Designing a minibinder against UPF0102 protein A2V69_02895

An exposed β-strand poses a problem of recognition. Its backbone offers hydrogen bonds to almost any partner strand, so a binder must also suit the side chains around it, and any charge that it takes out of water needs compensation. The site on our target, the bacterial UPF0102 protein A2V69_02895, is such a strand, set among aromatic, acidic and basic groups. All structures and binding effects described here are model predictions, and experiments might show something different.

Target sequence: MREKKDLGDAGEKIAESYLKDRGYKILDKNFRYSKLGELDIVAQKDNNVIFLEVKTRQKTGLSEFLPEDNITFDKQKKLIKLAQIYLSKQKLLDSSWQIDILAVEIYRNGSFDIRHTENAIADRW

Starting binder, 86 residues: MKRTLYYFENMGLELAEEIVREAERAAAQFPDGSAEVRREPNRIEVEFRLGNVVLEFDFEGPPDEEARERARRIKRLIRRVVEEAQ

Here is the predicted structure of the unmutated complex.
Amino acid sequence: MREKKDLGDAGEKIAESYLKDRGYKILDKNFRYSKLGELDIVAQKDNNVIFLEVKTRQKTGLSEFLPEDNITFDKQKKLIKLAQIYLSKQKLLDSSWQIDILAVEIYRNGSFDIRHTENAIADRW
Amino acid sequence: MKRTLYYFENMGLELAEEIVREAERAAAQFPDGSAEVRREPNRIEVEFRLGNVVLEFDFEGPPDEEARERARRIKRLIRRVVEEAQ
Repeated sequence: MREKKDLGDAGEKIAESYLKDRGYKILDKNFRYSKLGELDIVAQKDNNVIFLEVKTRQKTGLSEFLPEDNITFDKQKKLIKLAQIYLSKQKLLDSSWQIDILAVEIYRNGSFDIRHTENAIADRW
Repeated sequence: MKRTLYYFENMGLELAEEIVREAERAAAQFPDGSAEVRREPNRIEVEFRLGNVVLEFDFEGPPDEEARERARRIKRLIRRVVEEAQ
């Protein structure tokens, strides 16, 4: 649906602005590889490469603030493999790297909250 | 150690100070707890640490109509961390 795509686009735009304001350099967006999947945002801060999975939802009721770490094991494996492919293709294999989750909650009035879980998926080093 | 950062563009500094006091009281109950605060004219940052949990809150701007509910949610989050540490 168009509304779902518009919400996802808004969430990724908010995520990008948030990252830039906090000193991240955006390296890539929506990187796809074959049928394996897509990396939402690839960023760099210091000498660390950060792969960010952006989860966006519209806030419509009362809910508890809980860290968003509900990525299936299958999705986690795909993200790790995609990250390694990206690092190889960009000649960044000697860089430290991690996978973060950025949950963006957008209110009807246009305001938003961000929950950023660093290193949300297993670190290889 | 799991580090989670929360950013709230429209929290308001008065409600942010309530969160600071909640985090400081919670941290004081434990020898390994801490609540480090950085204040700027329109921004408050709080790093709440207890055991292997690190919560960082970044509060900005004037409050909007959701700010009181946000504050209640954050206080509940801090209390849950305390309960799990006991």

In the starting model, the binder's first strand pairs with the backbone of target Ile114, His116 and Glu118, while its second helix lies against target Tyr107, Asp113 and Phe65. Each variant is made from the best design so far, called the reference, and is compared with it. Replacements are always in the binder.

1. Tyr6→Glu and Tyr7→Ser change neighbors in the first strand. Tyr6 rests on target Arg115, while Tyr7 lies against target Tyr18, Phe112 and Ile114 and pairs with the backbone of Ile114. The variant is predicted to bind far worse, and the starting design remains the reference. The model finds no reliable placement for it. Small or charged side chains probably cannot cover the surface that the rings occupy, although the two losses cannot be weighed separately.

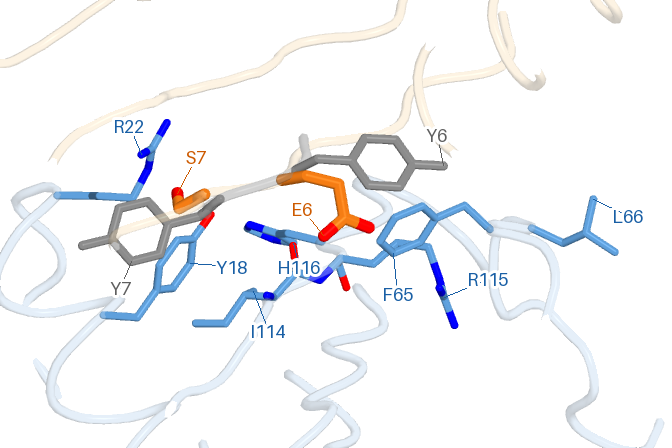
Tyr6→Glu and Tyr7→Ser, overlaid on the reference pose near target Tyr18, Ile114 and Arg115, with old side chains gray, new ones orange and target residues blue. These views use one predicted model apiece and draw its polar contacts as dashes; the description keeps to bonds found in a majority of the models.

2. Glu9→Ser in the first strand comes with Glu66→Asp in the second helix. The glutamates touch target Phe112 and Tyr107, respectively. This pair is superior by the score and becomes the reference. Ser9 still touches target Phe112 and now hydrogen-bonds to its backbone through both main chain and hydroxyl. Asp66 stays against target Tyr107, and binder Asn10 gains contact with target Ser111. Longer strand pairing is a plausible reason for the gain, though Asp66 may contribute.

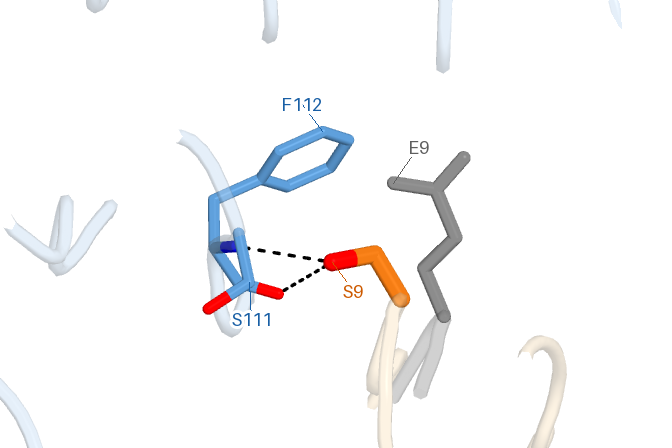
Glu9→Ser beside target Ser111 and Phe112.

3. Thr4→Tyr and Leu5→Trp put aromatic rings in the first strand. Thr4 leans on target Arg115, and Leu5 pairs with the backbone of target His116 while touching His116 and Glu118. The change is computed to be strongly unfavorable and is dropped. No dependable complex emerges, so crowding of the paired strands by the larger side chains is only a possibility.

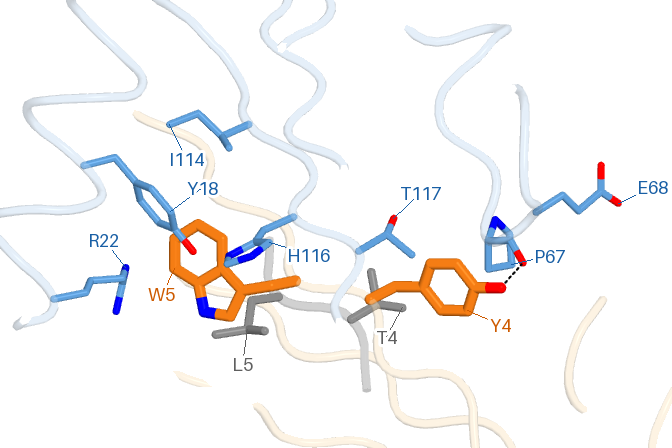
Thr4→Tyr and Leu5→Trp among target Tyr18, Pro67, His116 and Thr117.

4. Tyr6→Glu is now combined with Asn10→Ser, in the loop after the strand. In the reference, Tyr6 contacts target Arg115 and Asn10 contacts target Ser111. By the score the variant is far inferior, so the reference stands. Its binding position is uncertain. Glutamate might seem a natural partner for arginine, but both variants carrying Glu6 fare badly, which suggests that a ring lying against target Arg115 is worth more than an opposite charge.

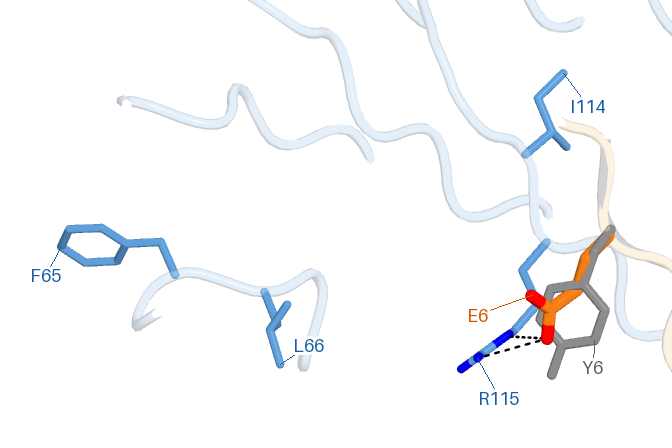
Tyr6→Glu with target Phe65, Leu66, Ile114 and Arg115.

5. Arg3→Ser and Ser9→Tyr alter opposite ends of the paired strand. Arg3 meets target Glu118 through packing, a backbone hydrogen bond and a salt bridge, and Ser9 bonds to the backbone of target Phe112. Predicted binding is much worse, and neither replacement is kept. The model cannot dock this binder with confidence. Removing a charge at one end and a small hydrogen-bonding side chain at the other may loosen both.

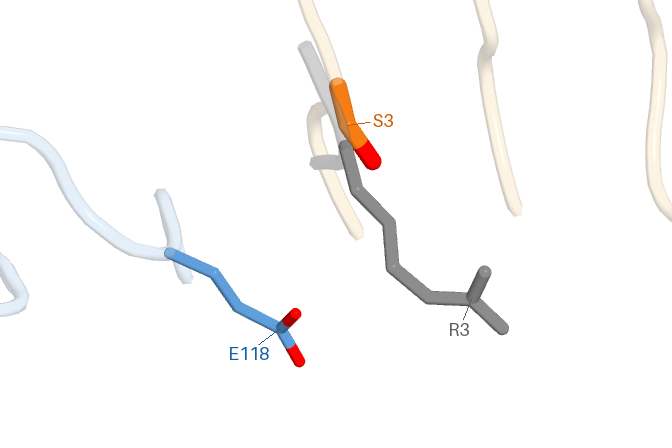
Arg3→Ser next to target Glu118.

6. Leu5→Phe in the strand accompanies Arg70→Leu in the second helix. Leu5 touches target His116 and Glu118. Arg70 lies against target Tyr107 and Asp113, hydrogen-bonding to the former and forming a salt bridge with the latter. The pair is computed to be highly unfavorable, leaving the reference unchanged. There is no trustworthy complex to inspect, but leucine cannot make arginine's polar interactions, and a ring at position 5 may fit poorly.

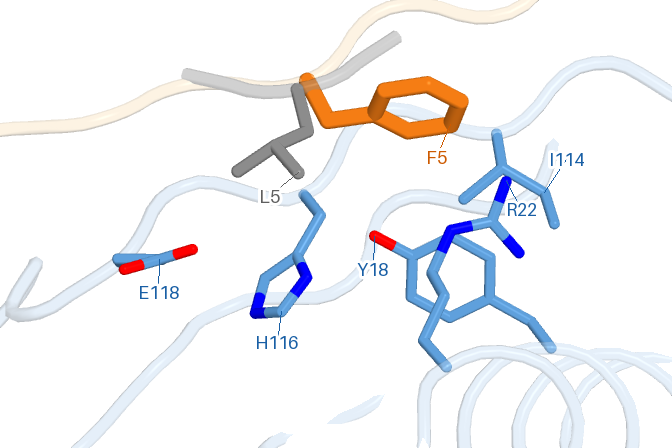
Leu5→Phe near target Tyr18, His116 and Glu118.

7. Lys2→Tyr and Thr4→Tyr sit early in the first strand, where Lys2 only grazes target Thr117 and Thr4 contacts target Arg115. The variant is far inferior by the score and is set aside. Tyr2 finds no lasting partner, and Tyr4 touches target Pro67 instead of Arg115. Hydrogen bonds also disappear between the backbones of binder Arg3 and target Glu118, and between binder Arg70 and target Tyr107. The added bulk appears to disturb this end of the pairing.

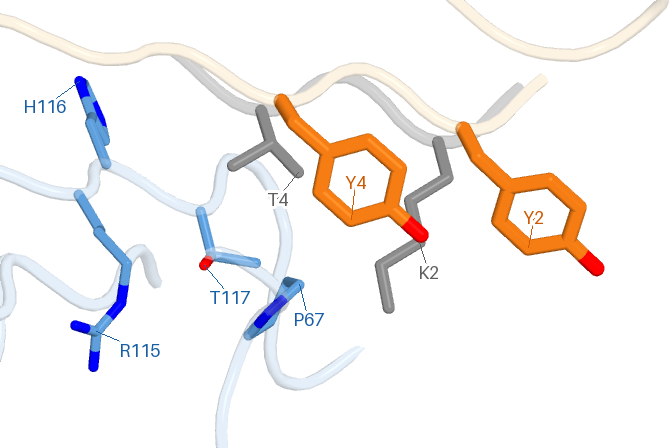
Lys2→Tyr and Thr4→Tyr with target Pro67, Arg115, His116 and Thr117.

8. Met1→Gln and Asp64→Ser both fall in loops. Met1 has no persistent contact with the target, whereas Asp64 hydrogen-bonds to target Ser111. This variant is predicted to bind better, and both replacements are carried forward. Gln1 also stays free, and Ser64 just brushes target Asn109. Binder Phe8 and Asn10 lose contact with target Phe65 and Ser111, respectively, and binder Asp58 loses its salt bridge to target Arg22. These contacts do not explain the improvement.

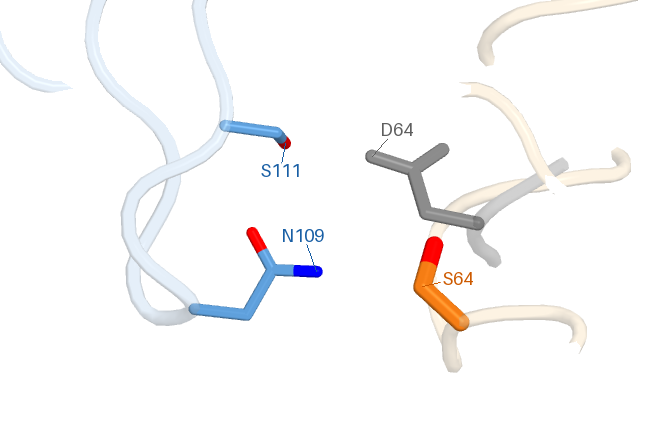
Asp64→Ser beside target Asn109 and Ser111.

9. Ser9→Tyr is paired with Arg70→Asn. Ser9 bonds to the backbone of target Phe112. In the present reference, Arg70 touches target Tyr107, hydrogen-bonds to target Ser111 and forms a salt bridge with target Asp113. The computed effect is strongly unfavorable, and the reference holds. No clear binding mode is found. Asparagine is short and neutral, and tyrosine holds its hydroxyl far from the main chain, so both probably give up polar contacts.

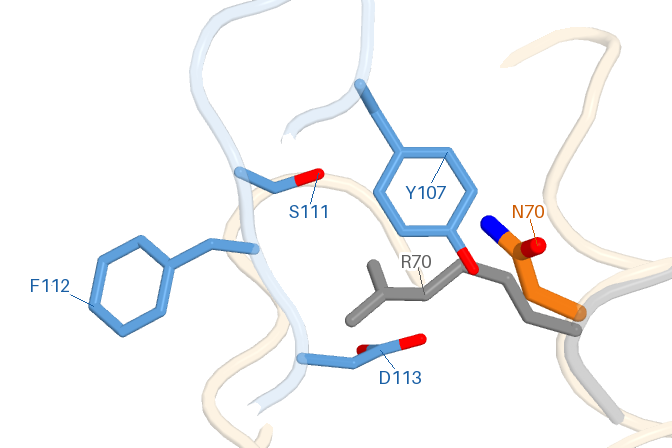
Arg70→Asn, overlaid on the reference pose, with target Tyr107, Ser111, Phe112 and Asp113.

10. Tyr7→Trp in the strand comes with Leu77→Met in the second helix. Tyr7 nestles against target Tyr18 and Phe112 and pairs with the backbone of target Ile114, while Leu77 has no regular partner on the target. The variant is predicted to bind far worse and is not retained. Yet Trp7 keeps those interactions and adds packing against target Arg22 and Ile114, and Met77 reaches target Phe65. Among other shifts, target Arg22 trades its salt bridge from binder Glu56 to Asp58, and target Ser111 bonds to binder Ser64 in place of Arg70. The contacts offer no clear cause, and they show that touching more of the target need not improve a design.

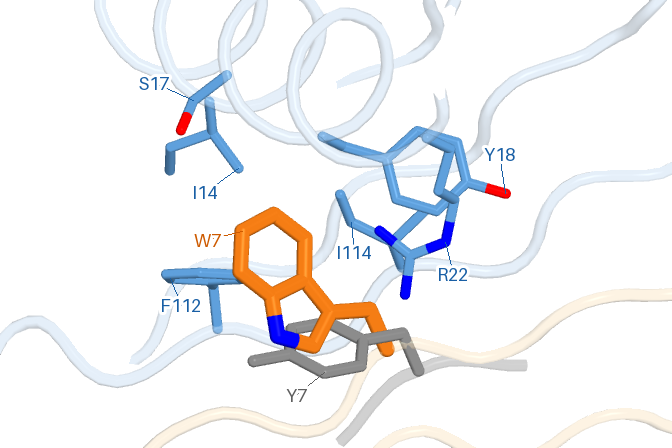
Tyr7→Trp among target Tyr18, Arg22, Phe112 and Ile114.

11. Leu5→Thr and Ser9→Leu change residues that pair with the backbone of target His116 and Phe112, respectively. Leu5 also lies against target His116 and Glu118, and the Ser9 hydroxyl bonds to the target backbone. By the score this combination is much inferior, and it is discarded. Main-chain pairing survives at both positions, but Thr5 loses leucine's packing, and Leu9, though still touching target Phe112, lacks the hydroxyl bond. The likely lesson is that backbone pairing needs support from suitable side chains.

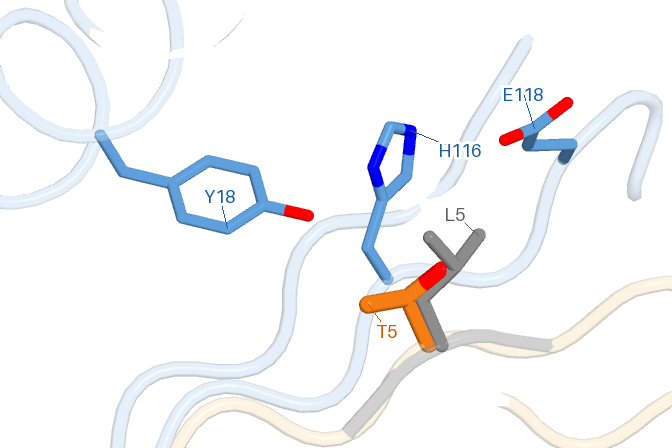
Leu5→Thr with target Tyr18, His116 and Glu118.

12. Thr4→Tyr joins Leu5→Asn. The old side chains rest on target Arg115 and on target His116 and Glu118, respectively. The result is computed to be very unfavorable, so the reference stays. Tyr4 only skims target Arg115, His116 and Thr117. Asn5 retains the strand pairing and adds hydrogen bonds to target Glu118 and the His116 backbone. Such bonds compete with water and may not repay the lost packing, although Tyr4, present in other poor variants, could be responsible.

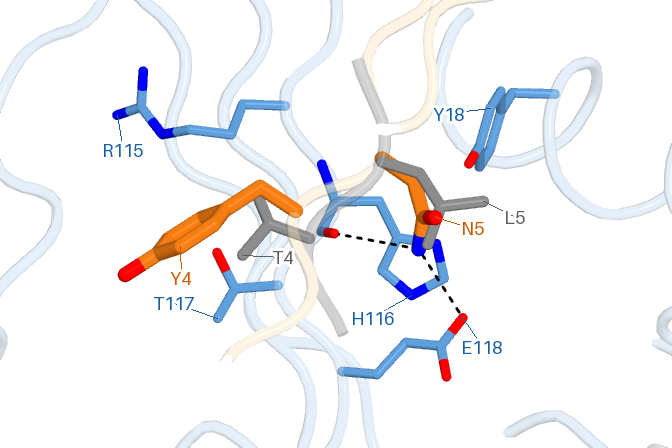
Thr4→Tyr and Leu5→Asn along target Arg115, His116, Thr117 and Glu118.

13. Arg3→Asn and Thr4→Arg move a positive charge one step along the strand. Arg3 has a salt bridge and a backbone hydrogen bond with target Glu118, and Thr4 touches target Arg115. The model predicts far worse binding, and the pair is not adopted. The binder has no well-defined place on the target. Adjacent strand residues point to opposite faces, so the move plausibly exchanges attraction to target Glu118 for repulsion from target Arg115.

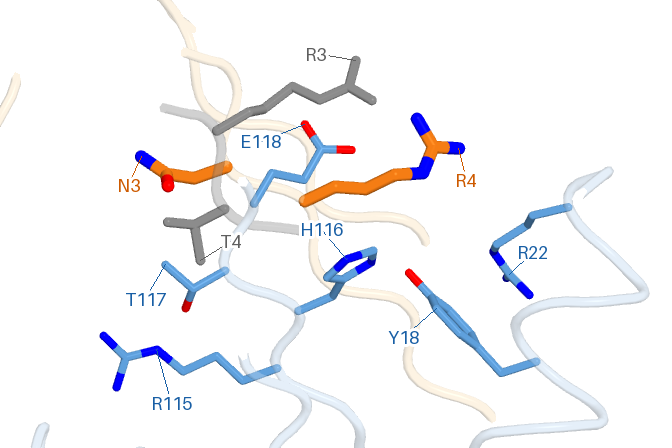
Arg3→Asn and Thr4→Arg, overlaid on the reference pose, near target Arg115, His116, Thr117 and Glu118.

14. Leu5→Lys in the strand comes with Met11→Phe in the following loop. Leu5 contacts target His116 and Glu118, while Met11 makes no sustained contact with the target. The variant is superior by the score and takes over as the reference. Lys5 preserves the backbone bond to target His116 and lies against target Glu118, now with a salt bridge, while Phe11 stays off the interface. Elsewhere, binder Asn10 regains target Ser111 as Arg70 loses it, and binder Asp58 replaces Glu56 opposite target Arg22. Lysine probably suits position 5 because its slender chain supplies packing as well as a complementary charge, though an indirect effect of Phe11 cannot be excluded.

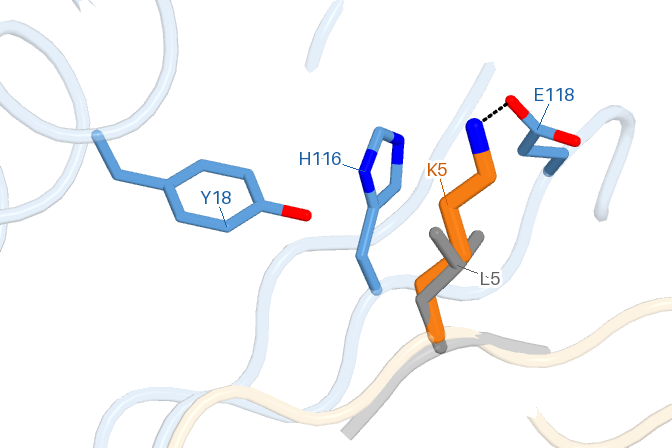
Leu5→Lys near target Tyr18, His116 and Glu118.

15. Ser9→Val is combined with Asp66→Trp. Ser9 bonds to the backbone of target Phe112, and Asp66, in the second helix, touches target Tyr107 and hydrogen-bonds to target Asn109. This design is predicted to bind much worse, and the reference is unchanged. Val9 keeps its main-chain bond and packing, while Trp66 spreads over target Gly61, Leu62 and Tyr107. Each position loses a side-chain hydrogen bond, for which the added nonpolar surface apparently does not compensate.

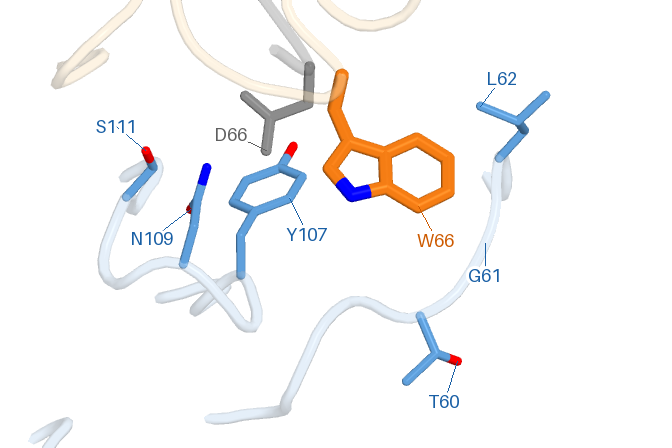
Asp66→Trp among target Gly61, Leu62, Tyr107 and Asn109.

16. Thr4→Gly in the strand accompanies Arg73→Val in the second helix. Thr4 touches target Arg115. Arg73 forms a salt bridge with target Glu105 and a hydrogen bond with target Tyr107, but sits near the like charge of target Lys59. The variant is inferior by the score and is not kept. Gly4 has no stable contact, and Val73 settles against target Glu64 and Phe65. New interactions, including a salt bridge from binder Arg76 to target Glu64, seem not to offset the losses, and glycine may also make the strand too flexible.

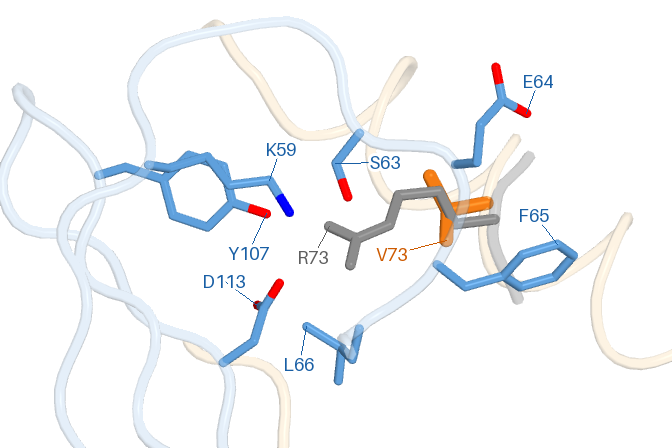
Arg73→Val with target Lys59, Glu64, Phe65 and Tyr107.

The best design overall is variant 14, which carries Met1→Gln, Leu5→Lys, Glu9→Ser, Met11→Phe, Asp64→Ser and Glu66→Asp. It is far superior to the starting design by the score, and its interface is predicted with confidence.

Final sequence: QKRTKYYFSNFGLELAEEIVREAERAAAQFPDGSAEVRREPNRIEVEFRLGNVVLEFDFEGPPSEDARERARRIKRLIRRVVEEAQ

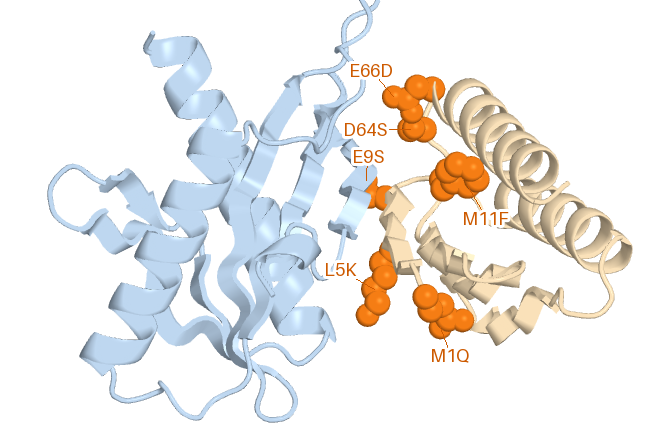
The whole final complex, with the target pale blue, the binder pale orange and side chains that differ from the start shown as orange spheres.

What this target wants must be inferred from paired replacements, so no single residue's contribution is established. The predictions favor a binder strand that pairs through positions 5, 7 and 9 with target His116, Ile114 and Phe112. They favor a slender, positive side chain at position 5 facing target Glu118, tyrosine at 7 against target Tyr18, Phe112 and Ile114, and a small hydroxyl-bearing serine at 9. On the strand's other face, Thr4 and Tyr6 cover target Arg115. Arg3 is also worth keeping, since both variants that replace it fare poorly, although it is not among the final modelled contacts.

In the second helix, the predictions favor charged side chains with specific partners: binder Asp66 by target Tyr107 and Asn109, Arg70 by target Asp113, and Arg73 by target Glu105. They disfavor combinations that put bulky residues or glycine at position 4, aromatic or short polar residues at 5, glutamate at 6, serine or tryptophan at 7, or larger, more hydrophobic residues at 9, as well as those that strip the helix of these polar contacts.